The starting design was a 68-residue minibinder that lay against a DUF1579 domain-containing protein from Bacteroidota, mainly through its fourth strand, its helix and its C-terminal tail.

Target sequence: MKLIIKYLFLIFSLSPLMDYAQKTSIEFESNGRTQEETKKNPFEKFIGEWTLKNDDWTHNWGNGTEKLKIPNHHTISKEINTSNSLLSIIDGPQPNGHIFWSYNPNTSEIYHLSSFGSIRAGNGKGTINANGDVKLKLSFEGEPKGTYRIYNYKWINDNEYHMKSVQFSKKDIPTGQFYEGVFIRIKK

Starting binder: GDRRILGEVPVNPNKTVAHVEMPDEDDPSKTNRHLLLLDKDGKVIKQQKLPPGLKVTKKVILEFLYPP

Predicted structure:
Amino acid sequence: MKLIIKYLFLIFSLSPLMDYAQKTSIEFESNGRTQEETKKNPFEKFIGEWTLKNDDWTHNWGNGTEKLKIPNHHTISKEINTSNSLLSIIDGPQPNGHIFWSYNPNTSEIYHLSSFGSIRAGNGKGTINANGDVKLKLSFEGEPKGTYRIYNYKWINDNEYHMKSVQFSKKDIPTGQFYEGVFIRIKK
Amino acid sequence: GDRRILGEVPVNPNKTVAHVEMPDEDDPSKTNRHLLLLDKDGKVIKQQKLPPGLKVTKKVILEFLYPP
């Protein structure tokens, strides 16, 4: 009995990976496995694995709307260390990449840093509301100078969100370019 | 305007990807390489400045054509 208690305490107190393990399905706290009093991660709804609903994608590069099927989109989104971060790994049709999301509790702003394939890198700031909807102003390296994109992530239900990205010129006028999709949860 | 065409790859009858050199917006003594997506009339409908030294391969062109 005492040896088992000391072992569990040592694992609990000595594991630098406990930050990683707190979200992996094994829970243990002062009395063993209880629900912690949680600081709510503002990105909590995004945690899980995602794909495109019906493989449907829509984009317009400025000369007309194209609809196409993009099969095998796969996003894995995980909480990182504290309750203020999310890492999304995109492993679908090219380009594959990642997004690192951060929340600043002092200002209630979010930050976005991303890289996709060999040519696309983006960063910017935005907000997340109490429902988990996200609005971002992002710039991408190598897009025309002064242009930016407004991203909106809007929850349809707990298992579906719509994402739309609209490009703006340096004069704050929509260029006509956009892309959008609906993402559905395939794993919590 | 002052682009120099390095190569072109047809995508379909209505779209072409062009690999070009263009003057840098901040320093006209420098050039940068870009991918342009052109419609059938030669209008630029998408563009992306390339990282220095990146080889333009089929993979890079596909990355340019498809959203992340």

Strand 4 ran from target W61 and N63 to the target loop around G142, and binder E63 sat against target S118 and I119. Binder K15 and D26 formed salt bridges with target E66 and K145, respectively. All structures and effects on binding described here were computed, and none was tested experimentally.

In round 1, Q48V/L65A was predicted to render the binder far less potent than the starting design. Binder Q48 had hydrogen-bonded to the backbone of target I119 and E141, whereas binder L65 only grazed target W61. The variant could not be placed reliably. Valine's side chain cannot form those bonds, a plausible but unisolated cause.

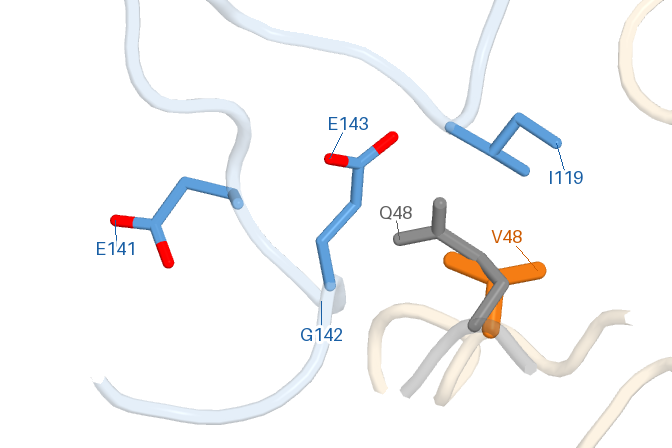
Q48V near target I119, E141, G142 and E143, with the old side chain gray, the new one orange and target residues blue. Each close-up shows one of several predicted models, with close polar atoms joined by dashes; only those that persist from model to model count as bonds in the text.

With K46R/K49H in round 2, modeled binding came out weaker than for the starting design. Binder R46 still rested on target W61, and binder H49 kept the main-chain hydrogen bond with target G142, so the contacts did not explain the decline.

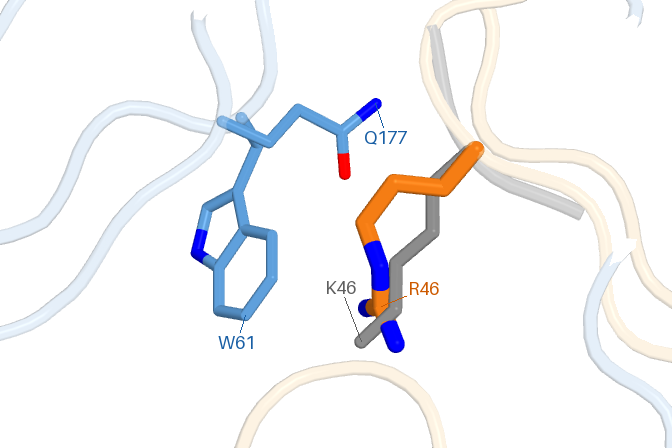
K46R beside target W61 and Q177, with the old binder laid onto the new pose.

With E63T/P67M in round 3, the computed association seemed to deteriorate sharply, and no dependable pose emerged. Binder E63 had hydrogen-bonded to both the side chain and backbone of target S118, while binder P67 lay against target W61. Threonine may be too short to replace the glutamate, and methionine lacks proline's rigidity.

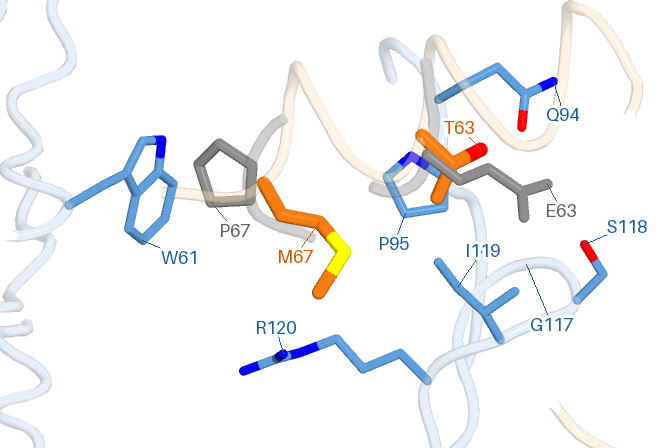
E63T/P67M laid onto the earlier pose, near target W61, P95, S118 and I119.

Once K59Y/V60L was considered in round 4, binding was expected to fall far below that of the starting design. These helix positions had only brushed target Q94, S118 and I119. The variant's placement was uncertain, and such light contacts offered no clear explanation.

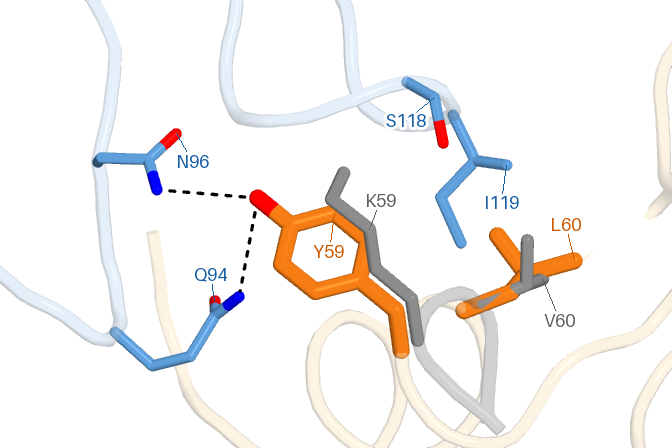
K59Y/V60L near target Q94, N96, S118 and I119.

Round 5 evaluated I45G/P68F, and the result was a much tighter predicted binder than the starting design. Binder G45 gave up packing against target N63 but kept its backbone hydrogen bond to target Q177. Where binder P68 had met only target F116, phenylalanine also reached target W57, H73 and P95, and its backbone hydrogen-bonded to target R120 and Y179. Binder L37 and K46 gained contacts with target W61, as did binder K15 with target N63. A large ring probably suited the aromatic patch around the tail, although neither mutation was tested alone. Both were carried forward.

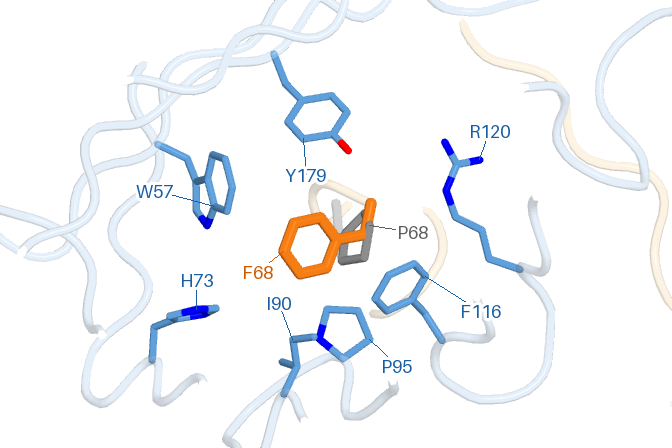
P68F among target W57, H73, P95, F116, R120 and Y179.

In round 6, Q47Y/L54N/P67W was predicted to make the binder less potent than the best design so far. Binder Y47 added contact with target E143, and position 54 remained peripheral. Binder P67 had nestled against target W57, I70 and Y179, but tryptophan lay against target R120 instead, perhaps being too bulky for that niche. Binder Q48 and E63 also lost their packing against target I119.

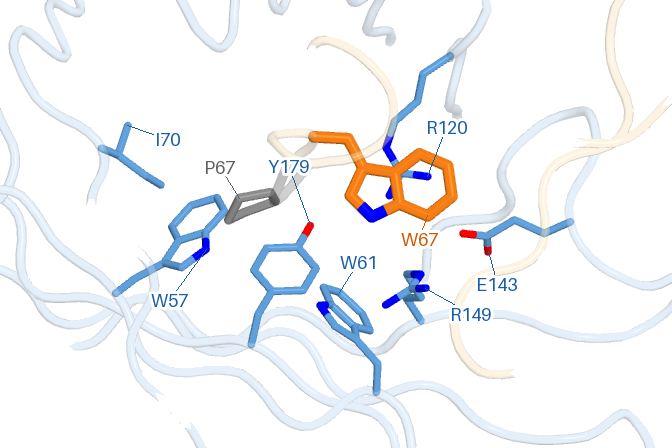
P67W near target W57, I70, R120 and Y179.

With S29D/K46V/K58P in round 7, computed binding came out stronger than for the best design so far. Binder V46 retained lysine's packing and main-chain hydrogen bond with target W61, while positions 29 and 58 made no persistent target contact before or after. The backbone of binder E63 and F64 gained hydrogen bonds to target R120, the latter also to target W61, though the tail shed some packing. Valine favors strands and proline restricts the backbone, so the benefit may have come from steadying the binder's shape. All three mutations were kept.

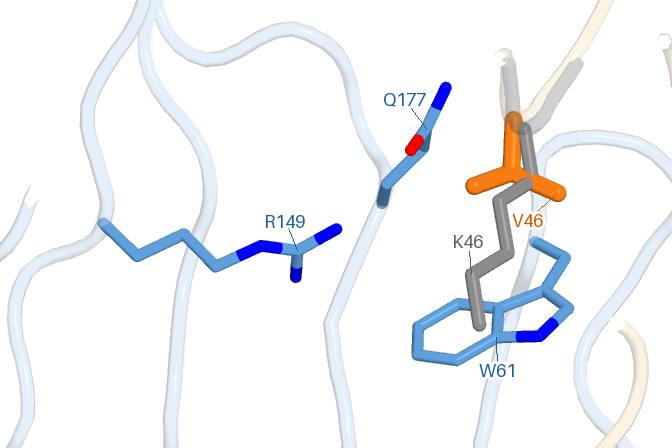
K46V beside target W61, R149 and Q177.

For L37M/V46F/L62M in round 8, binding was expected to decrease relative to the round 7 design. Binder M37 extended to target N63 and binder F46 to target R120, while position 62 still only skimmed target Q94. However, the backbone hydrogen bonds from binder E63 and F64 disappeared, suggesting that the added bulk disturbed the arrangement around target W61 and R120.

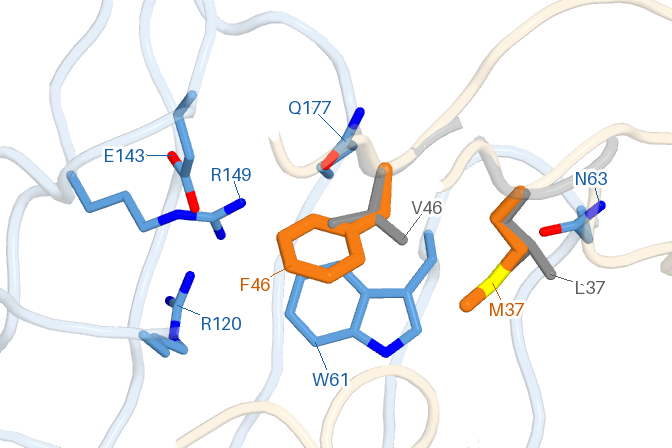
L37M/V46F near target W61, N63 and R120, with the old binder laid onto the new pose.

Round 9 tested D39M/V46W, giving a much looser modeled binder than the best design so far. Binder M39 settled against target W61 and N63, where aspartate had made little contact, and binder W46 reached beyond target W61 to R120 and R149. Again the backbone bonds from binder E63 to target R120 and from binder F64 to target W61 were lost. The extra packing apparently did not compensate.

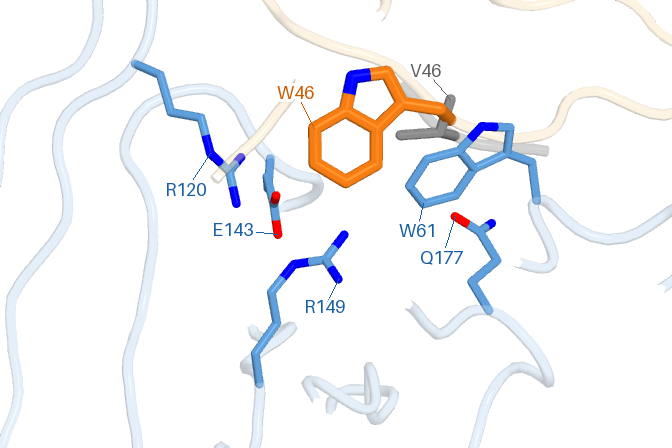
V46W among target W61, R120, E143, R149 and Q177.

In round 10, D39L/P51I was predicted to leave the binder far less potent than the best design so far. Binder P51 had rested on target I119, and binder D39 had scarcely met target N63. No trustworthy pose was obtained. Proline and aspartate often shape turns, so either replacement might have unsettled a binder loop.

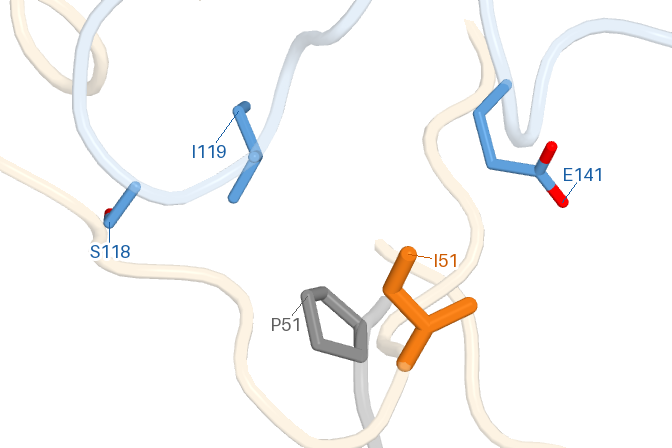
P51I laid onto the earlier pose, near target S118, I119 and E141.

With E63A/F68L in round 11, modeled binding came out much weaker than for the best design so far. Binder A63 still touched target G117 and I119 but lost the hydrogen bonds to target S118 and R120. Binder F68 had by then been seated among target W61, F116, R120, F140, R149 and Y179, whereas leucine met target W57 and H73 in a shifted pose. A polar anchor and an aromatic one appeared to have gone together.

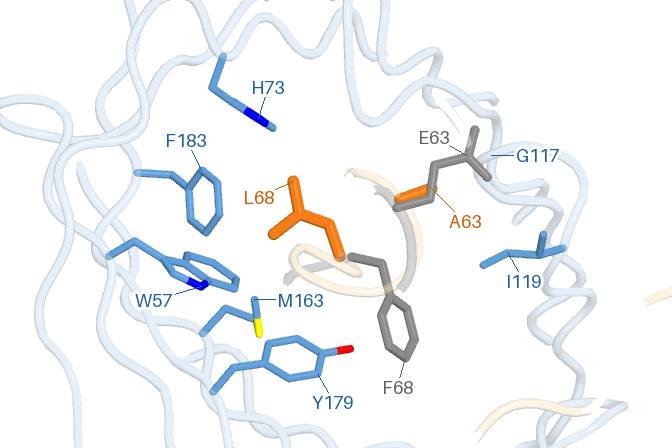
E63A/F68L near target W57, H73, G117 and I119.

With R3Y/K49M/F68I in round 12, the predicted association deteriorated greatly against the best design so far. Position 3 made no lasting contact, and binder M49 preserved the main-chain bond with target G142. Binder I68 packed against only target F116 and R120, with a backbone hydrogen bond to target Y179, and the pose moved. As with leucine, an aliphatic side chain seemed a poor substitute for a flat ring among aromatics and arginines.

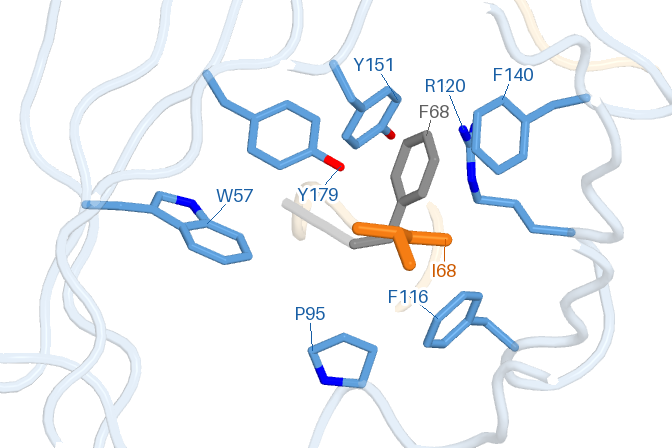
F68I among target F116, R120, F140 and Y179.

Once L54S/P67L was considered in round 13, binding was expected to drop below that of the best design so far. Position 54 lost its faint contact with target S118 and I119. Binder P67 had fitted against target W57, H59, L68 and Y179, but leucine, like tryptophan earlier, lay against target R120. This suggested that proline's compact ring helped seat the tail.

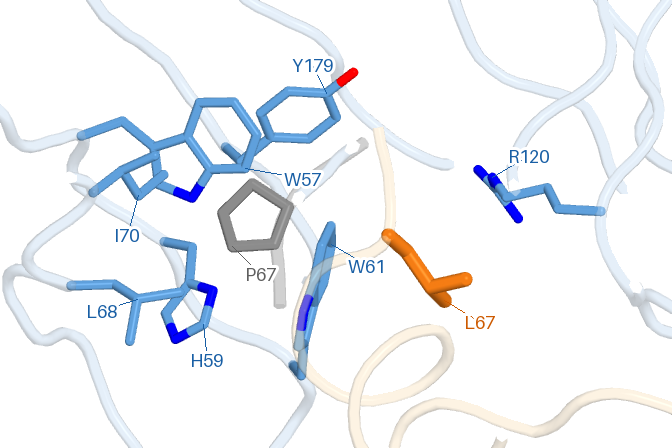
P67L near target W57, H59, L68, R120 and Y179.

Round 14 evaluated K49M/Y66F, which yielded a far looser predicted binder than the best design so far. Binder K49 had paired with the backbone of target G142, and binder Y66 had lain against target L68, I70 and Q94. The variant had no well-defined placement. Because methionine had preserved the pairing in round 12, the missing tyrosine hydroxyl was a possible cause, but that round also fared poorly and K49M could not be cleared.

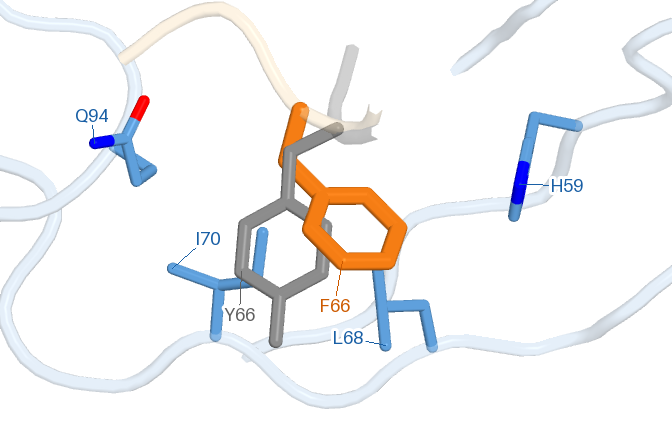
Y66F laid onto the earlier pose, near target H59, L68, I70 and Q94.

Round 15 examined V46S/L54V, and the modeled binder was about as tight as the best design so far, which was retained. Binder S46 kept the main-chain bond and packing with target W61, and position 54 stayed at the margin of target S118 and I119. Small size may therefore have mattered more at position 46 than hydrophobicity or strand preference.

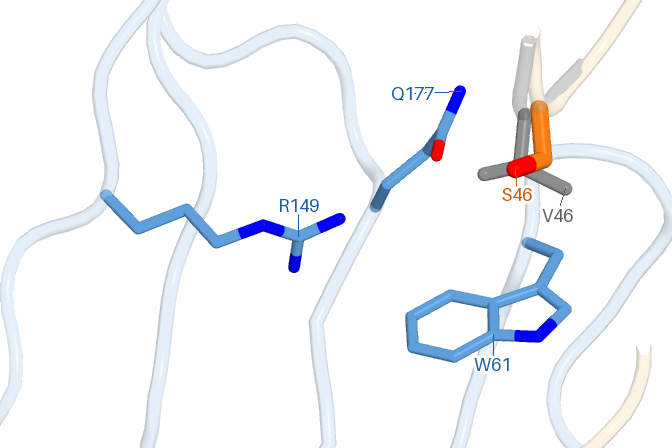
V46S beside target W61, R149 and Q177.

In round 16, E25D/D26Q/F68P was predicted to render the binder much less potent than the best design so far, and its position on the target was unresolved. Binder E25 had leaned on target K145, with which binder D26 formed a salt bridge. Glutamine removed that bridge's negative charge while proline removed the terminal aromatic ring, and their costs could not be separated.

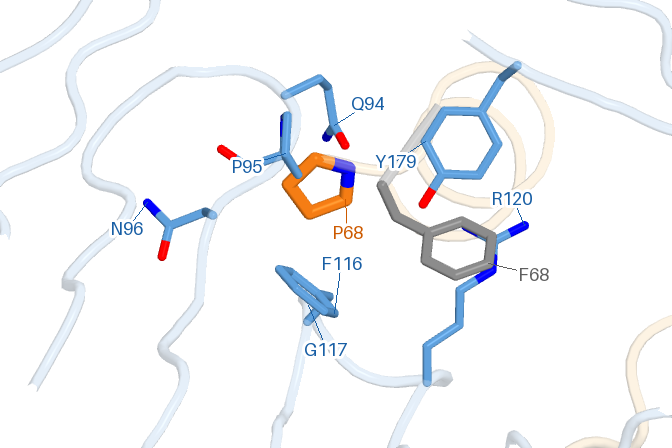
F68P laid onto the earlier pose, near target P95, F116, R120 and Y179.

With L37M/Q48L/E63N in round 17, computed binding came out far weaker than for the best design so far. Binder M37 stayed on target W61. Binder L48 packed against target I119, G142 and E143 but lacked glutamine's hydrogen bonds, and binder N63 bonded to the backbone of target N96 instead of to target S118. Binder F64 also lost its backbone bonds. Packing alone apparently could not replace this polar network.

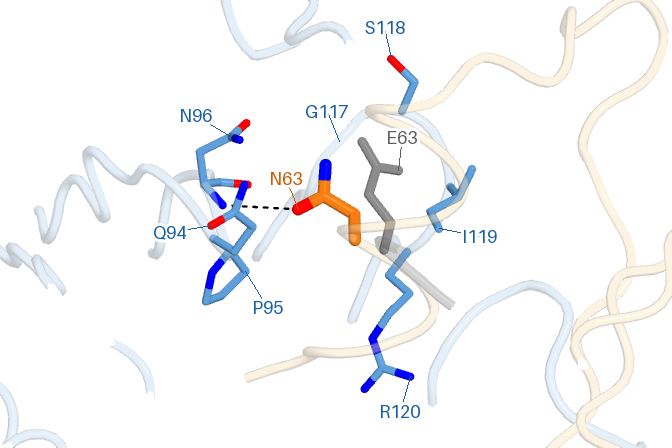
E63N near target N96, G117, S118, I119 and R120.

The best design overall came from round 7. It carried S29D/I45G/K46V/K58P/P68F, had a confidently modeled interface and was predicted to bind far better than the starting design.

Final binder: GDRRILGEVPVNPNKTVAHVEMPDEDDPDKTNRHLLLLDKDGKVGVQQKLPPGLKVTPKVILEFLYPF

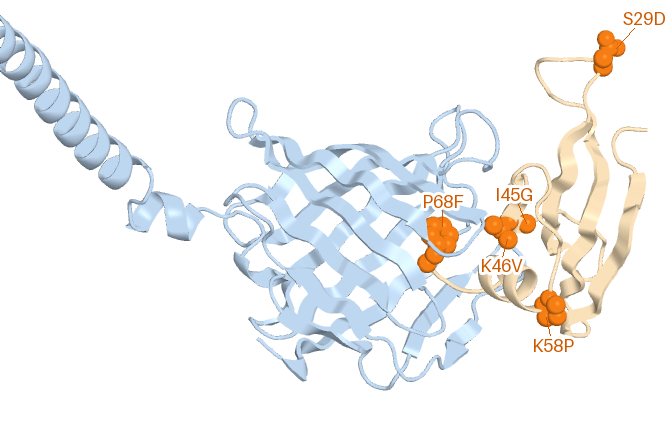
The whole final complex, with the target pale blue, the binder pale orange and side chains that differ from the start as orange spheres.

Because mutations always came in groups, the preferences of individual positions remained inferences. The predictions favored a binder tail with tyrosine at 66 against target L68 and I70, proline at 67 against target W57 and Y179, and phenylalanine at 68 among the target's aromatics and arginines. They also favored glutamine at 48 for the backbone of target I119 and E141, and glutamate at 63 for target S118. Small residues suited positions 45 and 46, alongside backbone hydrogen bonds from the helix to target W61 and R120, and the best design kept its salt bridges to target E66 and K145. The predictions argued against bulk at 46 or 67, aliphatic residues at 68, and trading hydrogen bonds for more hydrophobic contact.